An exposed β-strand edge poses a double chemical problem: its backbone offers hydrogen bonds, while the side chains around it present both oily and charged surfaces. Such a site on LSM6, a subunit of the Saccharomyces LSM complex, was the target of a 70-residue minibinder.

Target sequence: MSGKASTEGSVTTEFLSDIIGKTVNVKLASGLLYSGRLESIDGFMNVALSSATEHYESNNNKLLNKFNSDVFLRGTQVMYISEQKI

Starting binder: QSEKEILEKAKKEAERIKKEKFPDVPDSELEPIIILKKDKNGNIIAYLIIIRYYKGGFLSDPFYYFFLVN

Computed backbone of the complex, before any changes:
């Protein structure tokens, strides 16, 4: 069973809930950048994306993959998430 | 103003939070995560700083502490 704590749970839940359904960039510790629609995110930062693409941010954002099915990113690899423009 | 500048500010704020809220915890056990929220024009309107705390070491599931910054 995974441990979890939050000092402002309802405000944090609202913040995360506002991002669900939006297109985001997710940066991993490995240097990979994923872009796609945020389908889910849990309290352990596990992320599910749809219509996702994978880029290597530091190499002119070279496209590495485009996924036909949902992509699941392990929370321990997530370094930041940034909402894209509409 | 730019996403890069805001991310750097958020990283500095995360370091301040680590020292203020977790003063006796080694840096190796505290990993910051940043989520940026934008408006419809692409302006960053808030960011969420999450401190991932490996309280039981790398073999245990971490704890997550959330700090909203407007």
């Amino acid at each position: 069973m995974s441990g979890k704590a939050s000092t402002e749970g309802s405000v944090t839940t609202e913040f995360l809930s506002d991002i669900i359904g939006k297109t985001v960039n997710v940066k991993l510790a490995s240097g990979l950048l994923y872009s796609g629609r945020l389908e889910s995110i849990d309290g352990f930062m596990n992320v599910a994306l749809s219509s996702a693409t994978e880029h290597y941010e530091s190499n002119n954002n070279k496209l590495l993959n485009k996924f036909n099915s949902d992509v699941f990113l392990r929370g321990t690899q997530v370094m930041y998430i940034s909402e894209q423009k509409i | 103003q730019s996403e890069k500048e805001i991310l750097e500010k958020a990283k500095k704020e995360a370091e301040r939070i680590k020292k203020e809220k977790f003063p006796d915890v080694p840096d190796s056990e505290l990993e910051p995560i940043i989520i940026l929220k934008k408006d419809k024009n692409g302006n960053i309107i808030a960011y969420l700083i999450i401190i991932r705390y490996y309280k039981g070491g790398f073999l245990s599931d971490p704890f997550y502490y959330f700090f909203l910054v407007n």

All structures and binding outcomes here were computational predictions, and none was measured. Initially, the binder's first strand paired with the target strand running from Met79 to Glu83, and its sheet covered target Phe15 and Met45. Each trial was compared with the parent sequence, the best design up to that point.

Trial 1 made the third-strand swap p.Phe63Leu, and predicted affinity was essentially unchanged. Leucine gave up the ring's contact with target Lys4, suggesting that this contact contributed little. The parent sequence stood.

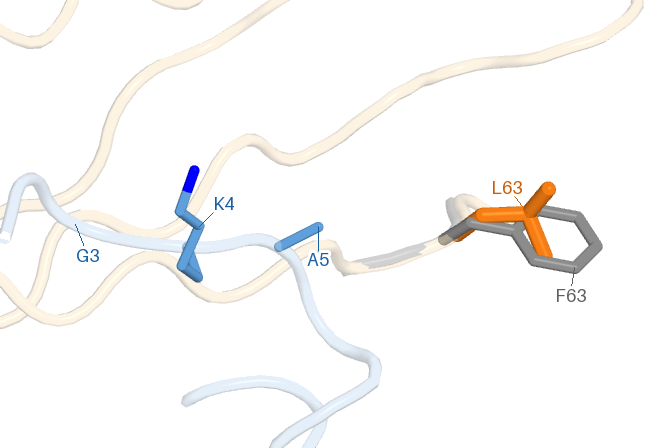
The p.Phe63Leu site, with the old side chain gray, the new one orange and target Gly3, Lys4 and Ala5 blue. Dashes in these pictures mark polar contacts in a single prediction; the text follows the consensus of the predictions, so the two can differ.

Trial 2, p.Ile33Val in the first strand, made little difference to the calculation and was not kept. Valine, one carbon smaller, lost target Met45 but still touched Val78 and Met79. A branched hydrocarbon of either size apparently sufficed.

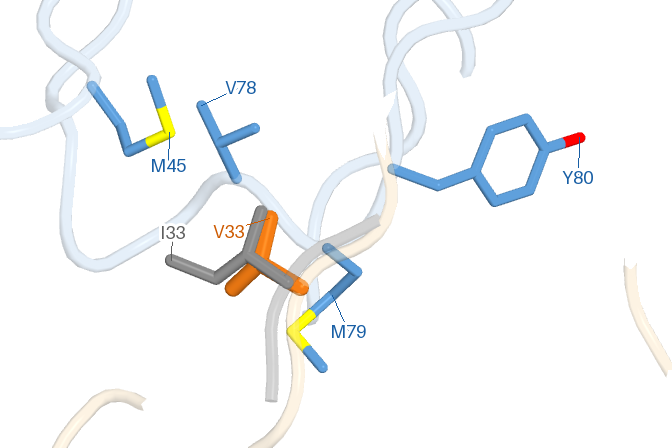
The p.Ile33Val site beside target Met45, Val78 and Met79.

In trial 3, p.Lys38Arg greatly increased predicted affinity and entered the parent sequence. This first-strand arginine preserved lysine's hydrogen bonds with target Glu83 and added contact with target Lys85. Its broad guanidinium group may have offered more packing surface while retaining a positive charge near the glutamate. Next door, binder Lys37 gained contact with target Ile19.

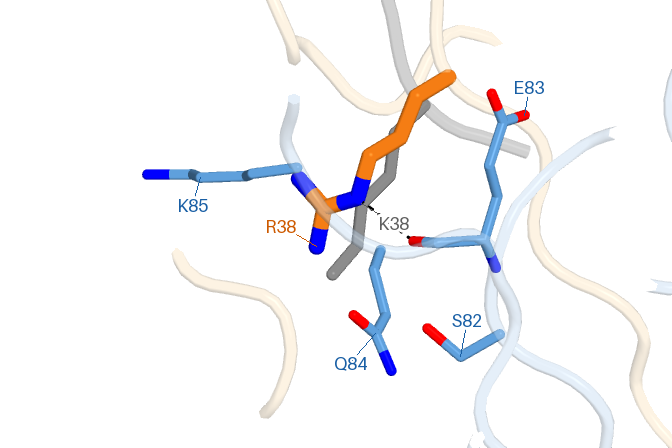
The p.Lys38Arg site with target Ser82 through Lys85.

Trial 4 combined p.Arg38Asp/p.Phe66Thr, which was disfavored by the calculation and dropped. Aspartate formed a salt bridge with target Lys85 but brought negative charge close to Glu83. In the third strand, threonine hydrogen-bonded to target Thr12, whereas phenylalanine had rested against Ala5, Thr12, Gly43 and Met45. Repulsion, lost packing or both could have been responsible.

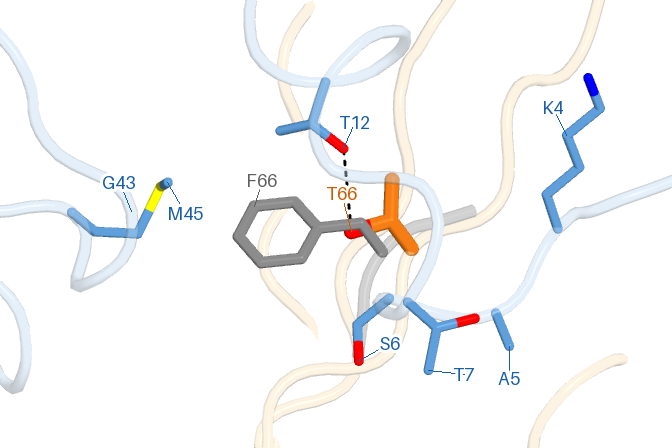
The p.Phe66Thr site with target Ala5, Thr12, Gly43 and Met45.

Predicted affinity decreased sharply in trial 5, with p.Ile33Glu, and the swap was discarded. Isoleucine had nestled among target Met45, Val78 and Met79. The variant could not be placed reliably, so its contacts were unknown, but burying a carboxylate among those nonpolar groups would probably have been costly.

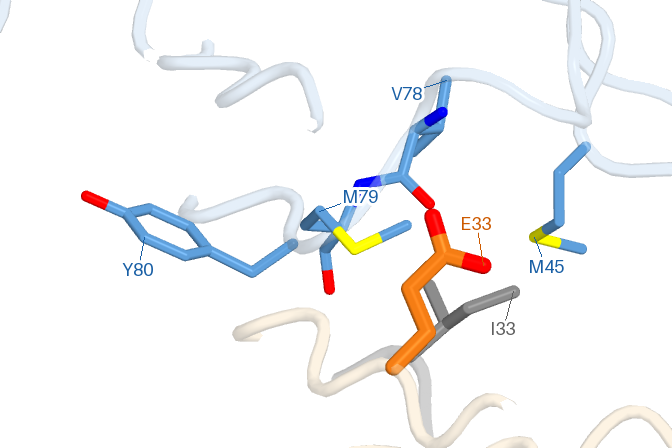
The p.Ile33Glu variant laid onto the earlier pose, near target Met45, Val78 and Met79.

Trial 6, p.Arg52Thr/p.Phe66Ile, left predicted affinity about level and was not adopted. Threonine lost the loop arginine's hydrogen bonds to the backbone of target Gly75 and Thr76. The binder shifted, and its Ile66 met Val11, Thr12 and Phe15 on the target helix. New hydrophobic contact may have offset the polar losses.

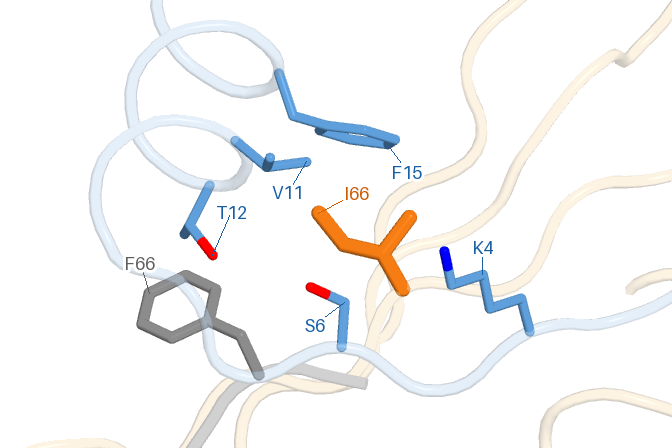
The p.Phe66Ile site near target Val11, Thr12 and Phe15, with the old binder laid onto the new pose.

Trial 7 introduced p.Ile50Thr/p.Leu68Pro, and predicted affinity increased. Threonine maintained the second strand's contact with target Met45, while proline abandoned leucine's third-strand contacts with target Val11 and Phe15 and only grazed Ser2. The binder repositioned, bringing its Arg52 and Pro62 against target Phe44 and its Tyr64 against target Thr12. That rearrangement may explain the gain, although neither swap could be credited alone. Both were carried forward.

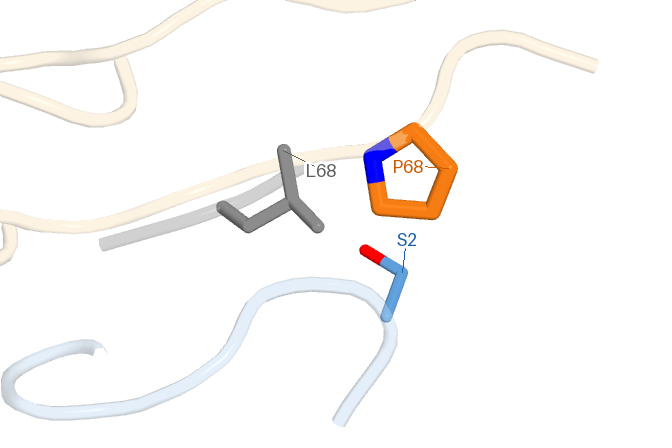
The p.Leu68Pro site near target Ser2, with the old binder laid onto the new pose.

In trial 8, p.Ile33Pro/p.Asn70Gln was strongly disfavored by the calculation and set aside. Proline retained target Met45 but lost Val78, and neither amide at the binder's terminus made a lasting contact. Proline lacks a backbone NH and suits strands poorly, making it the likelier cause, though the swaps were not separated.

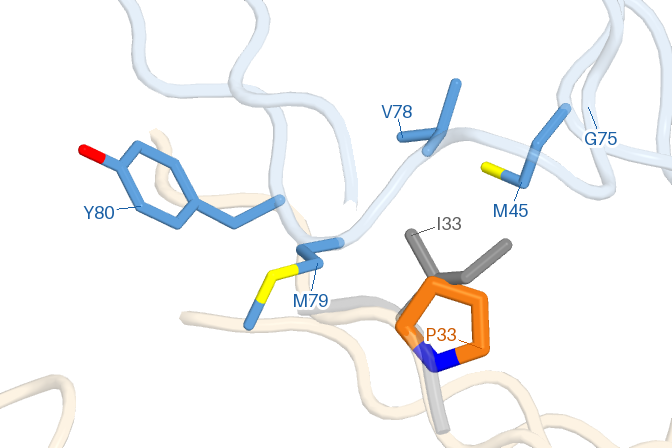
The p.Ile33Pro site with target Met45, Val78 and Met79.

Trial 9, the loop swap p.Pro62Thr, brought a large decrease in predicted affinity and was rejected. Proline had lain against target Phe44, whereas threonine hydrogen-bonded to the backbone of Gly43. Binder Ile34 also lost its backbone pairing with target Met79. The new polar bond apparently could not replace a rigid, nonpolar ring beside an aromatic group.

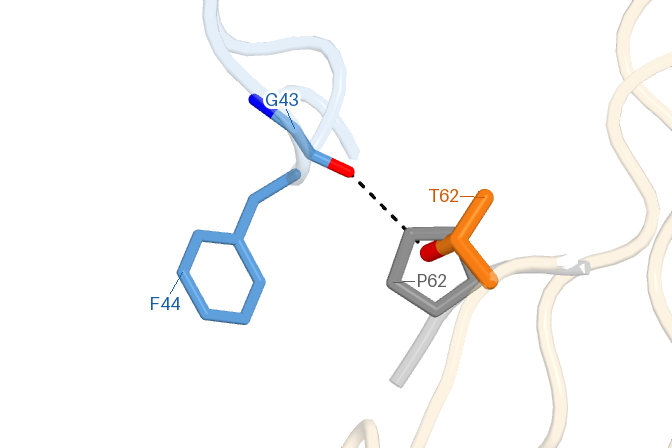
The p.Pro62Thr site beside target Gly43 and Phe44.

Trial 10 paired two first-strand swaps, p.Ile35Phe/p.Arg38Tyr; predicted affinity decreased steeply, and neither was kept. Isoleucine had fitted among target Phe15, Met45 and Ile81, and arginine had engaged Glu83 and Lys85. No dependable arrangement emerged for the variant, so crowding by phenylalanine and loss of arginine's charge remained only possible explanations.

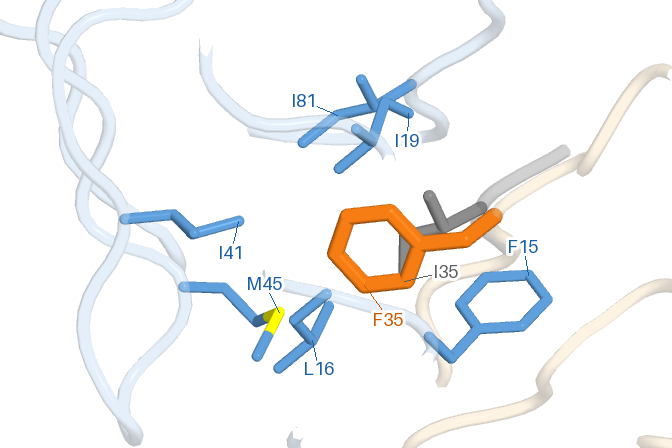
The p.Ile35Phe site with target Phe15, Met45 and Ile81.

In trial 11, p.Glu31Pro was favored by the calculation and joined the parent sequence. Neither residue at this loop position touched the target consistently, so direct contacts did not explain the gain. Proline may have restrained the loop leading into the first strand. Elsewhere, binder Leu30 reached target Thr76, and binder Lys21 and Arg52 gained hydrogen bonds to the backbone of target Lys4 and Gly75, respectively.

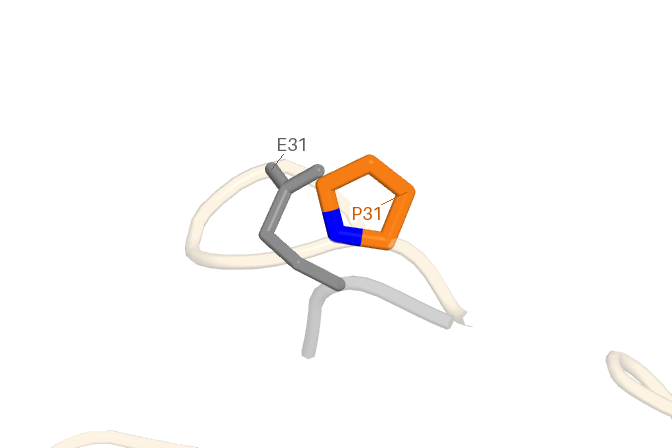
The p.Glu31Pro site, with no target residue close enough to be drawn.

Trial 12 tested p.Leu36Phe, which greatly decreased predicted affinity and was dropped. Backbone pairing with target Ile81 and Glu83 persisted, as did contact with Ser82, and the ring reached Tyr80. However, binder Leu7 lost target Tyr80, and binder Glu3 lost its hydrogen bond to target Ser82. The bulkier strand residue may have displaced these contacts of the binder's helix.

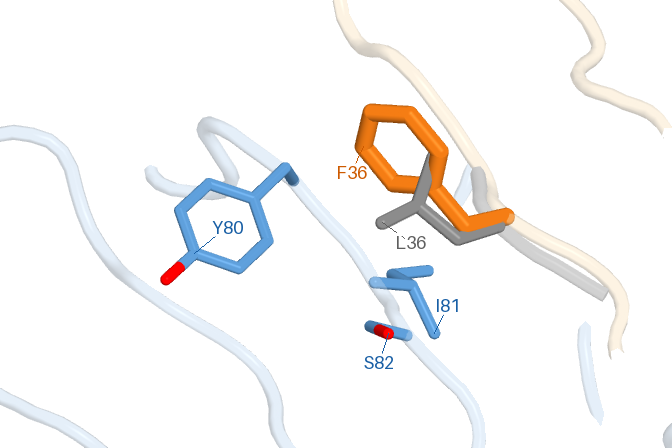
The p.Leu36Phe site beside target Tyr80, Ile81 and Ser82.

With p.Tyr65Ile in trial 13, predicted affinity decreased, and the parent sequence was retained. The third-strand tyrosine had spanned target Lys4, Ala5 and Ser6, but isoleucine reached only Ala5. Neighboring binder Tyr64 lost backbone hydrogen bonds to target Ser6 and Thr7, suggesting that the broad ring had helped position the target's N-terminal segment.

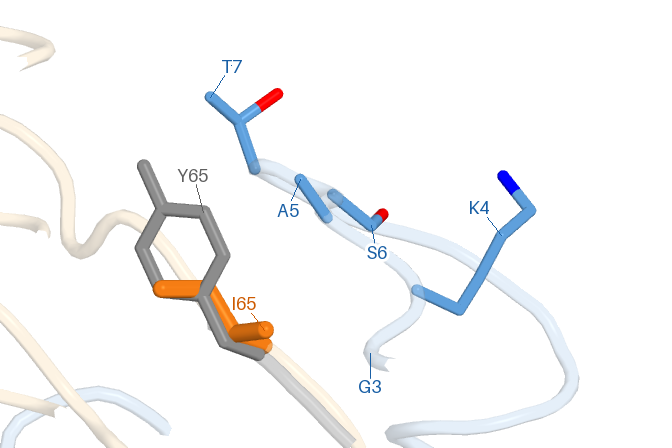
The p.Tyr65Ile site along target Gly3 through Thr7.

Trial 14, p.Leu36Ala, was heavily disfavored by the calculation and not carried forward. Alanine preserved the strand pairing and contact with target Ser82, so its own contacts explained little. As with phenylalanine, binder Glu3 lost its bond to target Ser82, and binder Arg38 approached the like-charged target Lys85. Leucine's intermediate size may have supported the surrounding geometry.

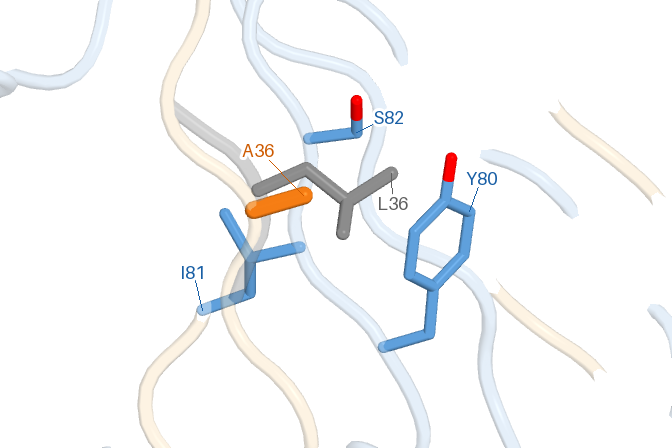
The p.Leu36Ala site beside target Tyr80, Ile81 and Ser82.

Predicted affinity held steady in trial 15, with p.Glu13Gln, leaving the parent sequence in place. Neither side chain at this helix position engaged the target persistently, which probably explained the indifference to charge.

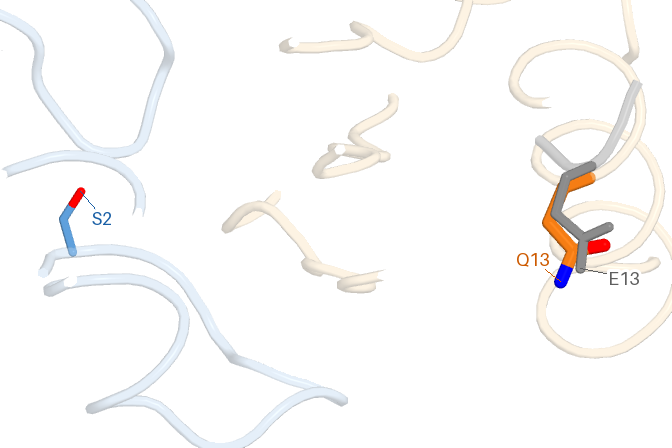
The p.Glu13Gln site with target Ser2.

Trial 16 introduced p.Ile33Tyr, which decreased predicted affinity and was not retained. Tyrosine kept target Met45 and Val78, added Gly75 and Ile81, and hydrogen-bonded to the Met45 backbone. Yet binder Ile35 lost target Met45, and binder Leu59 lost target Phe44. The large ring seemingly made its contacts at the expense of others.

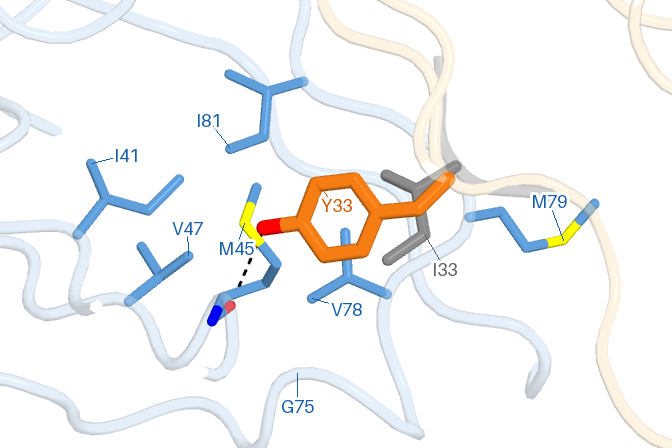
The p.Ile33Tyr site among target Met45, Gly75, Val78 and Ile81.

The best design overall carried p.Glu31Pro/p.Lys38Arg/p.Ile50Thr/p.Leu68Pro. Its predicted affinity was far greater than that of the starting binder, and its interface was modelled with confidence.

Final binder: QSEKEILEKAKKEAERIKKEKFPDVPDSELPPIIILKRDKNGNIIAYLITIRYYKGGFLSDPFYYFFPVN

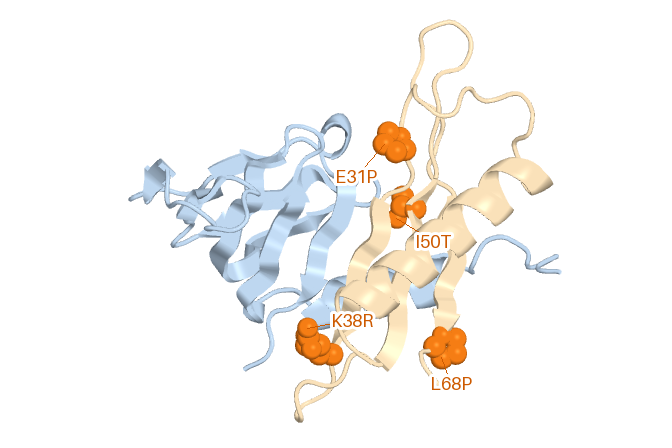
The whole final complex, with the target pale blue, the binder pale orange and side chains differing from the start as orange spheres.

For this target, the predictions favored a binder strand whose Ile34 and Leu36 paired with the backbone of target Met79, Ile81 and Glu83. Its nonpolar side chains were best kept aliphatic and moderate in size: isoleucine or valine at 33 and leucine at 36, with Ile35 retained against target Phe15 and Met45. Positive residues followed, with Lys37 forming a salt bridge to target Asp18 and arginine preferred over lysine at 38, beside target Glu83.

Around that strand, the calculation favored binder Pro62 against target Phe44, an aromatic Tyr65 along the target's N-terminal segment, proline at loop position 31, and Thr50 with Pro68 as a pair. It argued against negative charge, a large ring or probably proline at binder position 33, a much larger or smaller residue at 36, and giving up the ring contacts at 62 and 65.